# Designing a nanobody against isoleucine--tRNA ligase

The target is isoleucine--tRNA ligase from Nitrolancea hollandica, possibly only one domain of it.

Target sequence: MLVEIKSRPGYSVAEDRDFIVALDLTITPELHLEGLARDFVRGVQDARKNAGLKIEDTITTVYQVTGEAAEAIERFSEYIKAETLSVDLRPGTPGDGMHVEQVKVGKYPVAIGIQVTGKPKETD

Starting nanobody, numbered sequentially along the chain: QVQLQESGGGLVQAGGSLRLSCAASGNISIFNLLGWYRQAPGKEREFVAGIVGERLYYADSVKGRFTISRDNAKNTVYLQMNSLKPEDTAVYYCAAFRLSVARWYWGQGTQVTVSS

A model of the two together, with the target as the first chain:
Amino acid sequence: MLVEIKSRPGYSVAEDRDFIVALDLTITPELHLEGLARDFVRGVQDARKNAGLKIEDTITTVYQVTGEAAEAIERFSEYIKAETLSVDLRPGTPGDGMHVEQVKVGKYPVAIGIQVTGKPKETD
Amino acid sequence: QVQLQESGGGLVQAGGSLRLSCAASGNISIFNLLGWYRQAPGKEREFVAGIVGERLYYADSVKGRFTISRDNAKNTVYLQMNSLKPEDTAVYYCAAFRLSVARWYWGQGTQVTVSS
């Protein structure tokens, strides 16, 4: 993972420590939220394994959390869906018939529920 | 429509090796799962190996003998098969899944026959 640093005319990142301090701080909060999203992906992947799902199974993923962990999941939803094969990713209380776990996202406990959405179909 | 075409199958003696290739007609980075399945006569198609994101997965029956890899620049997925056994005899299918449209794409298969 690379931090992108904007340079000014006549300067480069390697030439001045004070230039590095002038980084756009909006990147730092985004990187933190991305870290939380990666933790959530790991949690969902562990839940898939614990539930005995096949690698190719697609799922619905329901999560119950508030605050910055919820923000991270919402902001990085496309990444999370792609990495976990979630066709649906939504907030809510995990329901009956789901495999339910608590996972750790950063320092936050997050309740998740996952459920297989159906068997893959062959397509030409 | 993306098309997948397998190559590299054939007849090989037990203990031998083969490398399967799966060439895609388009960019393979759009796929959420890239993998190999196989079907022996009279049996259901079974998972062999797959790539989901940065994670690699293998069926227990092939762990330590088969290696899946990809070359994004060539839009190609590979299956290196070592220490082949007669029970590996099957038609091997390249498969891809695209989450955004909930669609699977399959090759036509390549025959691998392992003789004793």
């Amino acid at each position: 993972m690379l931090v992108e640093i904007k340079s000014r005319p006549g300067y480069s990142v390697a030439e001045d420590r004070d230039f590095i301090v002038a980084l756009d701080l909006t990147i730092t909060p985004e990187l933190h939220l991305e870290g939380l999203a990666r933790d959530f992906v790991r949690g969902v992947q562990d839940a898939r394994k614990n539930a005995g799902l096949k690698i190719e199974d697609t799922i619905t993923t329901v999560y119950q959390v508030t605050g910055e962990a919820a923000e991270a999941i919402e902001r990085f939803s496309e990444y999370i869906k792609a990495e976990t094969l979630s066709v649906d990713l939504r907030p809510g209380t995990p329901g009956d018939g789901m495999h339910v776990e608590q996972v750790k996202v950063g320092k936050y406990p997050v309740a998740i529920g996952i459920q297989v959405t159906g068997k893959p179909k062959e397509t030409d | 429509q993306v098309q997948l075409q397998e190559s590299g199958g054939g007849l090989v003696q037990a203990g031998g090796s083969l490398r399967l290739s799966c060439a895609a007609s388009g960019n393979i980075s759009i796929f959420n799962l890239l993998g190999w399945y196989r079907q022996a006569p009279g049996k259901e198609r079974e998972f062999v190996a797959g790539i989901v994101g940065e994670r690699l997965y293998y069926a227990d029956s092939v762990k330590g003998r088969f290696t899946i890899s990809r070359d994004n620049a060539k839009n190609t997925v590979y299956l290196q098969m070592n220490s082949l056994k007669p029970e590996d005899t099957a038609v091997y299918y390249c498969a891809a899944f695209r989450l955004s449209v909930a669609r699977w794409y399959w090759g036509q298969g390549t025959q691998v026959t392992v003789s004793s």

Every structure and every outcome below is computed from modelled complexes of target and binder; none of it is a laboratory measurement.

## The three CDR loops

Problem: The starting design is the first incumbent. Its Leu33 sits in CDR1, and the edit L33F replaces a compact nonpolar side chain with a larger aromatic one. Does the design improve?

Solution: It ranks worse than the incumbent, which stays. Leu33 packs against the target's Glu56. With Phe33 the model can't settle on a placement for the binder, so there are no new contacts to compare. The extra bulk may be hard to fit in this background.

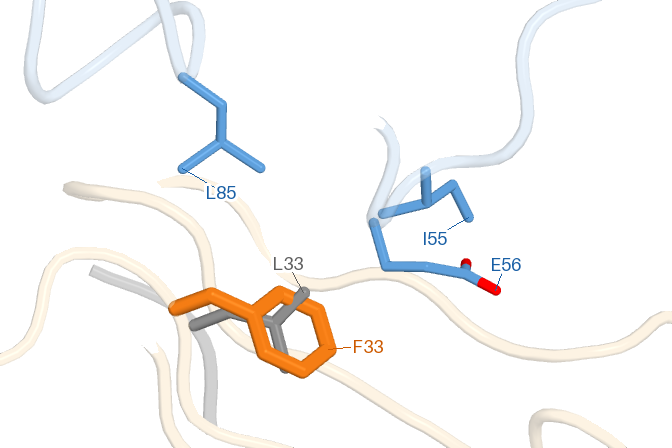
Close-up of L33F, with the old side chain in gray, the new one in orange, and the target's Ile55, Glu56 and Leu85 in blue. Throughout, dashed lines are the polar contacts of just the one model drawn; the discussion ignores those that don't recur across predictions.

Problem: Three CDR2 edits come together: V52I, G53N and R55I. They add a little bulk, a polar side chain where there was none, and a nonpolar group in place of a positive charge. What happens?

Solution: The design scores below the incumbent, which is kept. Val52 had rested on the target's Leu85 and Arg55 on its Gln45, while Gly53 only grazed Glu83. The edited loop has no reliable modelled position, so the contacts don't explain the drop, and no single edit can be blamed.

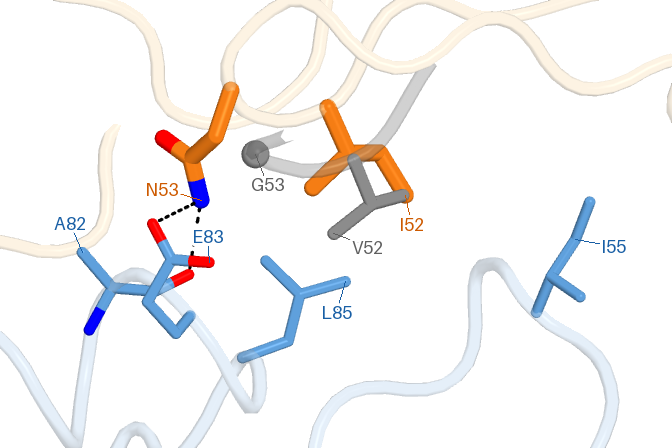
Close-up of V52I and G53N, with the target's Ile55, Ala82, Glu83 and Leu85.

Problem: Leu99 lies in CDR3. The edit L99F again trades leucine for a bigger, flat aromatic ring. Does CDR3 accept it?

Solution: This design ranks worse, and the incumbent remains the starting design. Leu99 touches the target's Lys81, Ser86 and Val87, a mixed patch that leucine covers with a modest nonpolar side chain. The model gives no trustworthy placement for Phe99. Its size is a plausible reason.

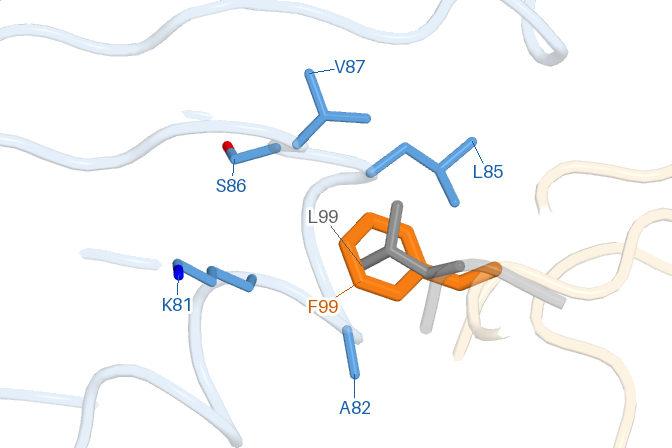
Close-up of L99F, with the target's Lys81, Ala82, Leu85, Ser86 and Val87.

Problem: L33K, G53F and R55I are made at once, putting a positive charge in CDR1, an aromatic ring in place of glycine, and a nonpolar side chain in place of arginine. Better or worse?

Solution: Worse than the incumbent, which holds its place. Before the edits, Leu33 leaned on the target's Glu56, Arg55 on Gln45, and Gly53 came just within reach of Glu83. A lysine near Glu56 might look attractive on charge alone, yet the combined design gets no dependable pose. The trio can't be untangled.

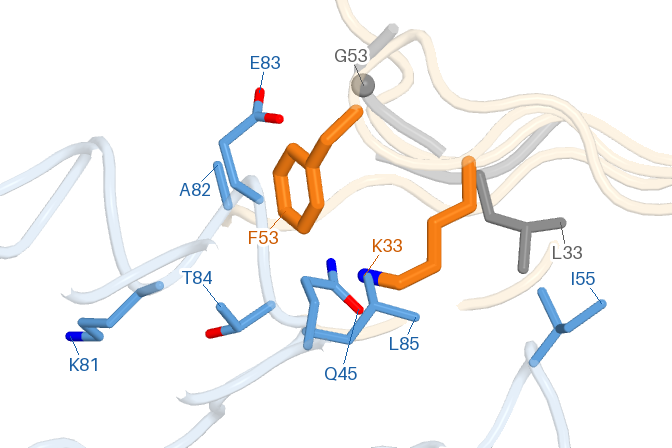
Close-up of L33K and G53F, laid onto the earlier design's pose, with the target's Gln45, Ile55, Lys81, Ala82, Glu83, Thr84 and Leu85.

## The far end of CDR2

Problem: Tyr57 sits near the end of CDR2. The edit Y57D swaps a large aromatic side chain for a small, negatively charged one. Is that a loss?

Solution: The design ranks far better than the incumbent and replaces it. Residue 57 packs against the target's Ile55 both before and after. Nearby, the binder's Tyr37 gains a hydrogen bond to the target's Glu56 and a contact with Pro120, and Arg45 now also packs against Glu122; Trp104 gives up Lys121. The smaller side chain may let its neighbours settle better, but that is only an inference.

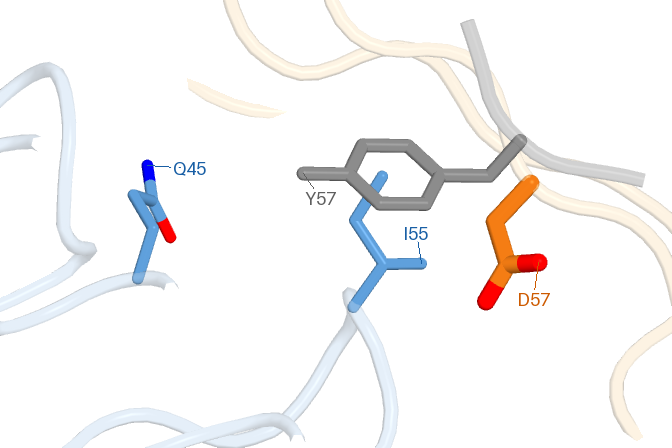
Close-up of Y57D, with the target's Gln45 and Ile55.

## CDR1 and CDR3 at the edges of the contact

Problem: The incumbent now carries Asp57. In CDR1, the edit N32K turns a neutral polar side chain into a long, positively charged one. How does it fare?

Solution: It ranks far worse, so the incumbent is unchanged. Asn32 makes only slight contact with the target's Ala82 and Leu85, and the model finds no secure placement for the lysine version. A charge beside these two nonpolar residues is probably poorly matched.

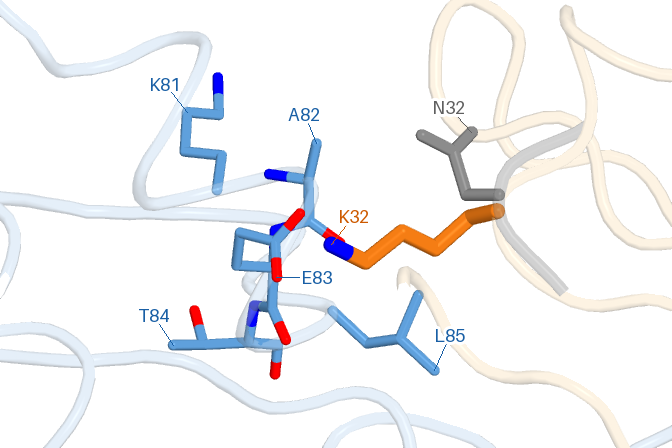
Close-up of N32K, laid onto the earlier design's pose, with the target's Lys81, Ala82, Glu83, Thr84 and Leu85.

Problem: Arg103 is toward the end of CDR3. What does R103Y do, exchanging a positive charge for a neutral aromatic ring?

Solution: The design scores below the incumbent, and the arginine is retained. Arg103 packs against the target's Asp124, whereas Tyr103 holds no lasting contact with the target. Opposite charges offer a simple explanation: arginine suits an aspartate, and tyrosine gives up that attraction.

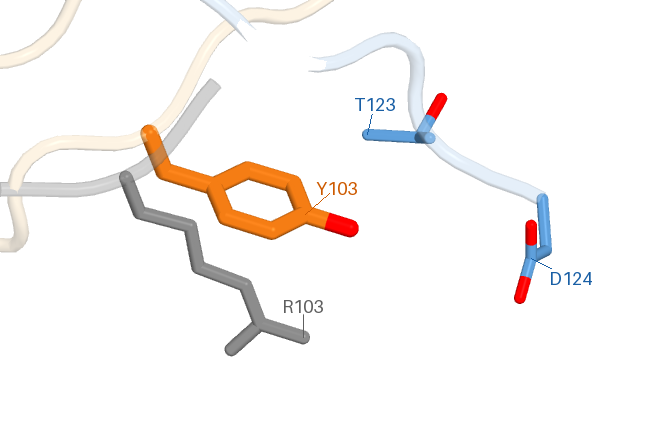
Close-up of R103Y, with the target's Thr123 and Asp124.

Problem: Now one edit falls in each CDR: L33D, V52L and L99R. Two nonpolar side chains become charged, and a third grows slightly. What is the result?

Solution: The design ranks far worse, and the incumbent stands. Leu33 had been against the target's Glu56, Val52 against Ile55 and Leu85, and Leu99 against Lys81 and Val87. No firm pose comes back. Two edits would set like charges near each other, Asp33 by Glu56 and Arg99 by Lys81, which may contribute, though the shares can't be separated.

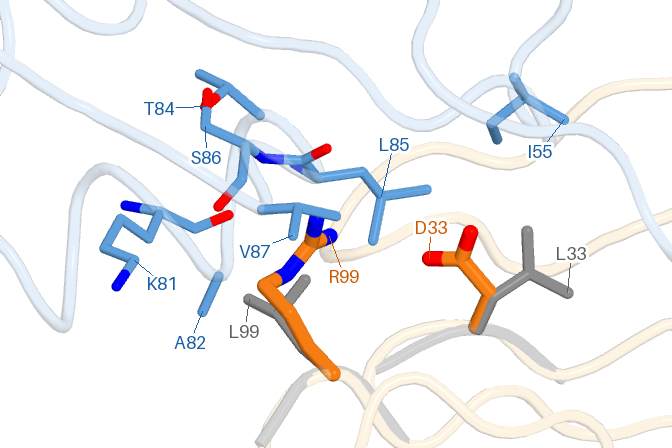
Close-up of L99R and L33D, laid onto the earlier design's pose, with the target's Ile55, Lys81, Ala82, Thr84, Leu85, Ser86 and Val87.

Problem: Arg55 in CDR2 is edited alone. R55E reverses its charge. Does that help or hurt?

Solution: Neither, as the design scores level with the incumbent, which is kept. Arg55 has a hydrogen bond to the target's Gln45 and touches Ile55, but lies close to the like-charged Arg48. Glu55 keeps Gln45 in contact and forms a salt bridge with Lys49. Meanwhile Tyr37 loses its packing on Glu56 and Pro120, even as some CDR3 contacts grow. Gains and losses may simply cancel.

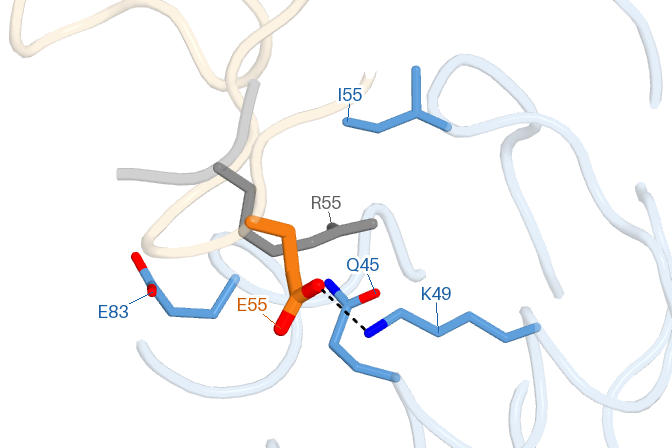
Close-up of R55E, with the target's Gln45, Lys49, Ile55 and Glu83.

Problem: L33N, L99V and W104M arrive together, one in CDR1 and two in CDR3. One adds polarity, one shortens a nonpolar side chain, and one removes an aromatic ring. Can the design afford it?

Solution: By prediction it can't: it ranks far worse, leaving the incumbent in place. Leu33 was packed on the target's Glu56, Leu99 on Lys81 and Val87, and Trp104 on Pro120. The modelled pose is no longer dependable. A general loss of nonpolar cover is a fair guess, but the blame can't be divided.

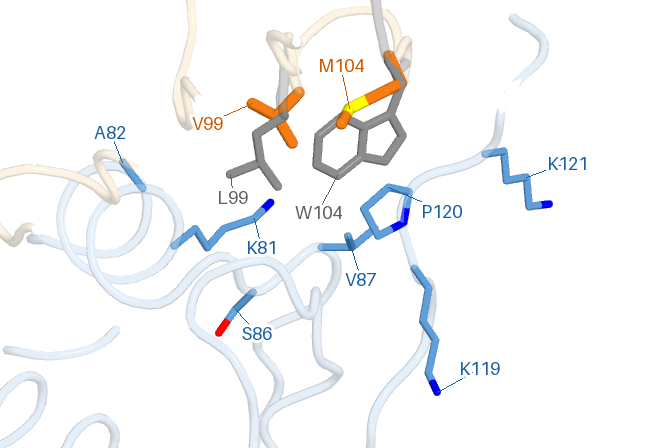
Close-up of W104M and L99V, laid onto the earlier design's pose, with the target's Lys81, Ala82, Ser86, Val87, Lys119, Pro120 and Lys121.

## CDR1 position 33 and its neighbours

Problem: L33F returns, this time on the incumbent with Asp57. Does the changed background matter?

Solution: Apparently so, because the design now ranks better and becomes the incumbent. Phe33 packs against the target's Glu56 just as Leu33 did, and the binder's Phe97 gains Val87. Against that, Tyr37 loses both its hydrogen bond and its packing on Glu56, and Trp106 leaves Glu122. The larger nonpolar ring may provide better cover, but the contacts explain the gain only in part.

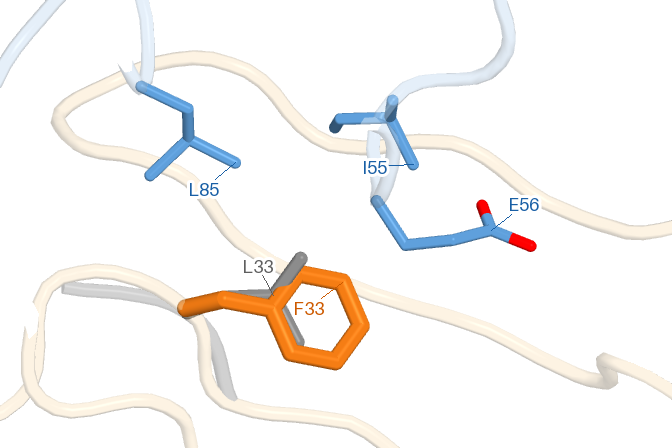
Close-up of L33F on the newer background, with the target's Ile55, Glu56 and Leu85.

Problem: Gly53, in CDR2, has no side chain to offer. G53R gives it a long, positively charged one. Is this an improvement?

Solution: The design comes out about even with the incumbent, so Gly53 stays. Where glycine hardly met the target's Glu83, Arg53 packs against it and forms a salt bridge, a natural pairing of charges. Tyr37 also regains its hydrogen bond and packing with Glu56. These contacts look favorable, and they don't explain why the ranking fails to move.

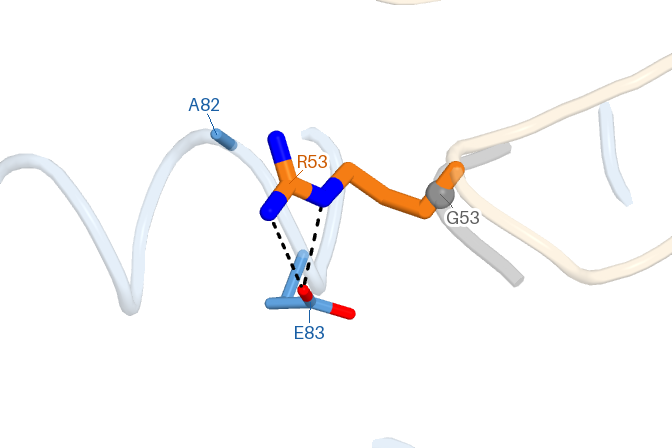
Close-up of G53R, with the target's Ala82 and Glu83.

Problem: L99F is also tried again in CDR3, now with Asp57 and Phe33 present. Does the new background rescue it?

Solution: No. The design ranks far worse, and the incumbent keeps Leu99. The leucine packs on the target's Lys81 and Val87, while the phenylalanine version again lacks a convincing position. As before, the ring may be too large for this spot.

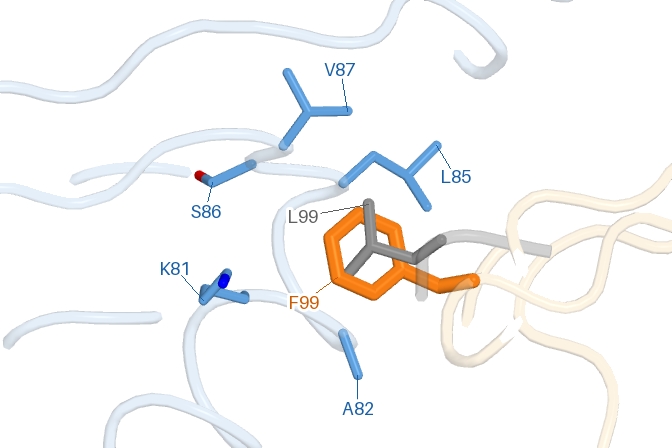
Close-up of L99F on the newer background, with the target's Lys81, Ala82, Leu85, Ser86 and Val87.

Problem: At CDR2 position 55, R55Q removes the positive charge but keeps a polar side chain. Where does the design land?

Solution: Beside the incumbent, with no real difference, so Arg55 remains. Both side chains pack on the target's Gln45 and hydrogen-bond to the backbone of Glu83. Glutamine avoids the like charge of Arg48 but loses contact with Ile55. That relief and that loss may offset each other.

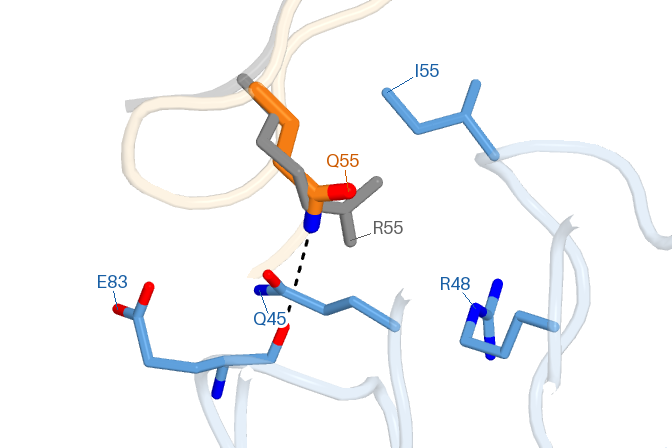
Close-up of R55Q, with the target's Gln45, Arg48, Ile55 and Glu83.

Problem: Phe33 is edited in turn. F33S puts a small polar side chain where the aromatic ring was. How much does CDR1 depend on that ring?

Solution: Enough that the design ranks worse, and Phe33 is kept. The ring packs on the target's Glu56; Ser33 only skims Glu56 and Leu85, and the binder's Phe97 loses Val87 as well. Serine is probably too small and polar to cover this area.

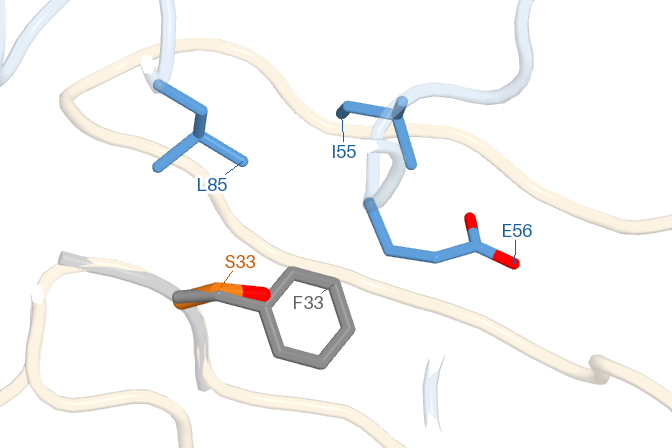
Close-up of F33S, with the target's Ile55, Glu56 and Leu85.

## CDR2 and CDR3 working together

Problem: R55L, F97L and A102Q are combined. CDR2 swaps a charge for a nonpolar side chain, while CDR3 loses a ring and gains a polar group. What follows?

Solution: The design scores above the incumbent and takes over. Leu55 packs on the target's Ile55, leaving Gln45, the Glu83 backbone and the like-charged Arg48. Leu97 exchanges Thr58 and Val87 for Leu85, and Gln102 reaches Val87, which Ala102 did not. Val52 also gains Glu83. A nonpolar match at Ile55 may help, but the three edits were not separated.

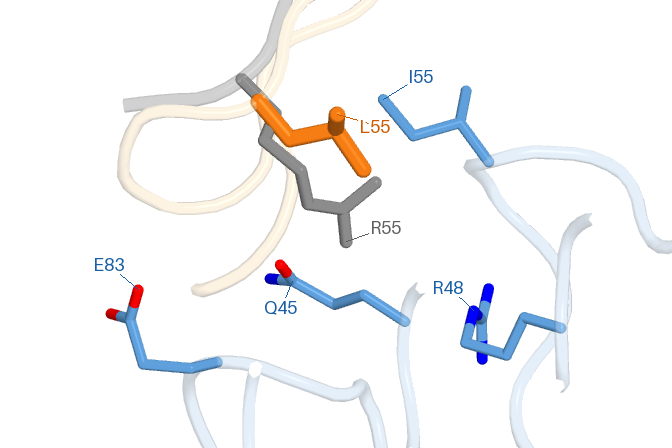
Close-up of R55L, with the target's Gln45, Arg48, Ile55 and Glu83.

Problem: The new incumbent receives E54Y in CDR2 and L97E and L99I in CDR3. Can it absorb all three?

Solution: The design ranks far worse, and the incumbent survives. Glu54 barely met the target's Glu83, and Tyr54 has no stable partner. Leu97 packed on Leu85, but Glu97 makes only faint contacts there and around Glu56. Ile99 drops Thr58 and picks up Lys81. Gln102 loses Val87, and Trp106 its hydrogen bond to the backbone of Lys121. A charge at position 97 looks ill suited to Leu85, though the edits remain entangled.

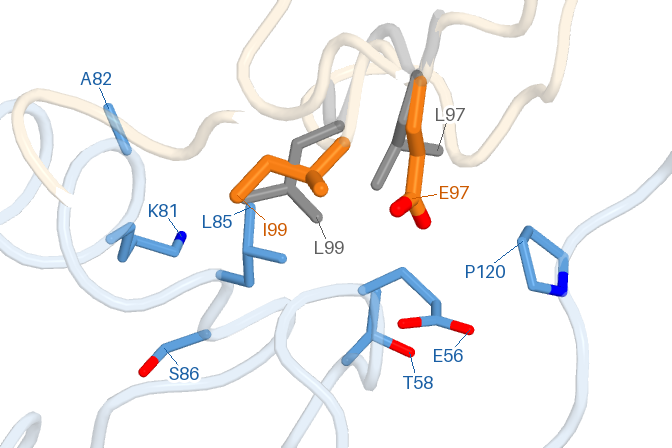
Close-up of L99I and L97E, with the target's Glu56, Thr58, Lys81, Ala82, Leu85, Ser86 and Pro120.

Problem: L56F in CDR2 joins L99I and W104Y in CDR3. All three keep a largely nonpolar character. Is that similarity enough?

Solution: It isn't, since the design ranks far worse than the incumbent, which stays. Phe56 brushes the target's Ile55 no more firmly than Leu56 did, and Ile99 keeps leucine's partners. Tyr104 holds Pro120 but loses Glu56 and Lys119. Val52 lets go of Glu83, and Trp106 again loses its hydrogen bond to the Lys121 backbone. Tyrosine's smaller ring system may cover less than tryptophan's, but no edit is isolated.

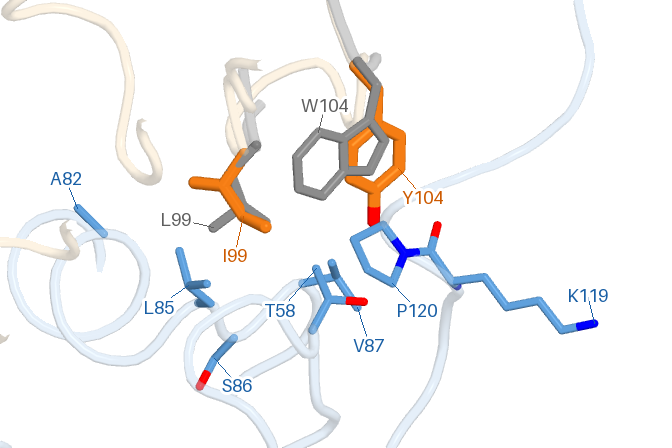
Close-up of L99I and W104Y, with the target's Thr58, Ala82, Leu85, Ser86, Val87, Lys119 and Pro120.

Problem: F33Y, V52Y and G53R add polar or charged reach to CDR1 and CDR2. Does more reach mean a better design?

Solution: Not here: it ranks far worse, and the incumbent is retained. Yet Tyr33 adds the target's Ile55 and Leu85 to Glu56, Tyr52 hydrogen-bonds to the backbone from Ala82 to Leu85, and Arg53 forms a salt bridge with Glu83. The one listed loss is Leu97's packing on Leu85. The contacts don't account for so large a fall.

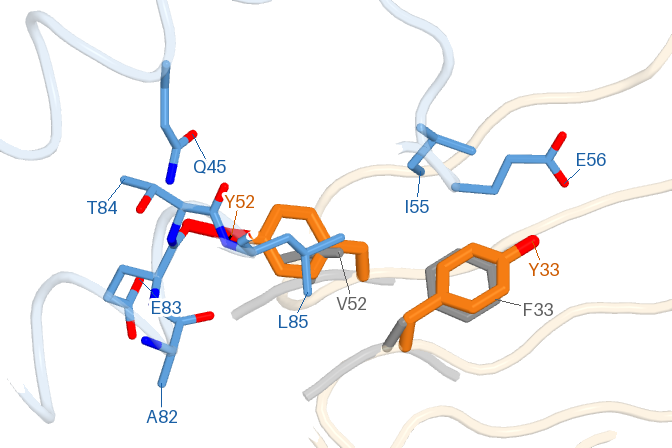
Close-up of V52Y and F33Y, with the target's Gln45, Ile55, Glu56, Ala82, Glu83, Thr84 and Leu85.

## The complete interface

The best design overall is the incumbent carrying L33F, R55L, Y57D, F97L and A102Q. It ranks far better than the starting design, and its interface is modelled with confidence.

Final sequence: QVQLQESGGGLVQAGGSLRLSCAASGNISIFNFLGWYRQAPGKEREFVAGIVGELLDYADSVKGRFTISRDNAKNTVYLQMNSLKPEDTAVYYCAALRLSVQRWYWGQGTQVTVSS

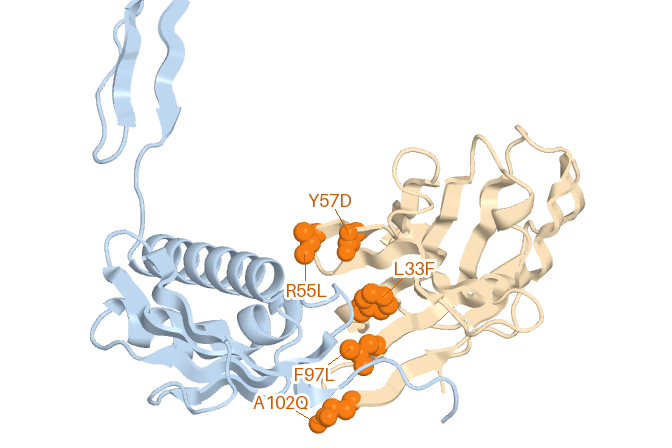
The whole final complex, with the target in pale blue, the binder in pale orange, and the side chains that differ from the start as orange spheres.

## What this target wants from a binder

The predictions favor a mostly nonpolar surface across the target's Ile55, Leu85 and Val87, with charges placed selectively at its edges. Position 57 gives the clearest lesson: aspartate, edited alone, brings a large gain over tyrosine. At position 33, phenylalanine is favored once Asp57 is present, though not before, and serine is a poor substitute.

Leucine is the side chain to keep at 99. Phenylalanine fails there in two backgrounds, while arginine, valine and isoleucine appear only in losing combinations. Trp104 and Val52 also look worth keeping, with the same doubt, since their replacements were never tested alone. Leu55, Leu97 and Gln102 succeed as a group; at 55, glutamate or glutamine alone merely matches arginine.

At the edges, Arg103 suits Asp124 better than tyrosine does, and Arg45 forms a salt bridge with Glu122 in the final design. Lysine at 32 is best avoided. Acids facing Glu56 and an arginine facing Lys81 are also doubtful choices, though they were seen only in combinations. Finally, extra contacts alone are weak evidence: Arg53 gains a salt bridge without improving the predicted ranking.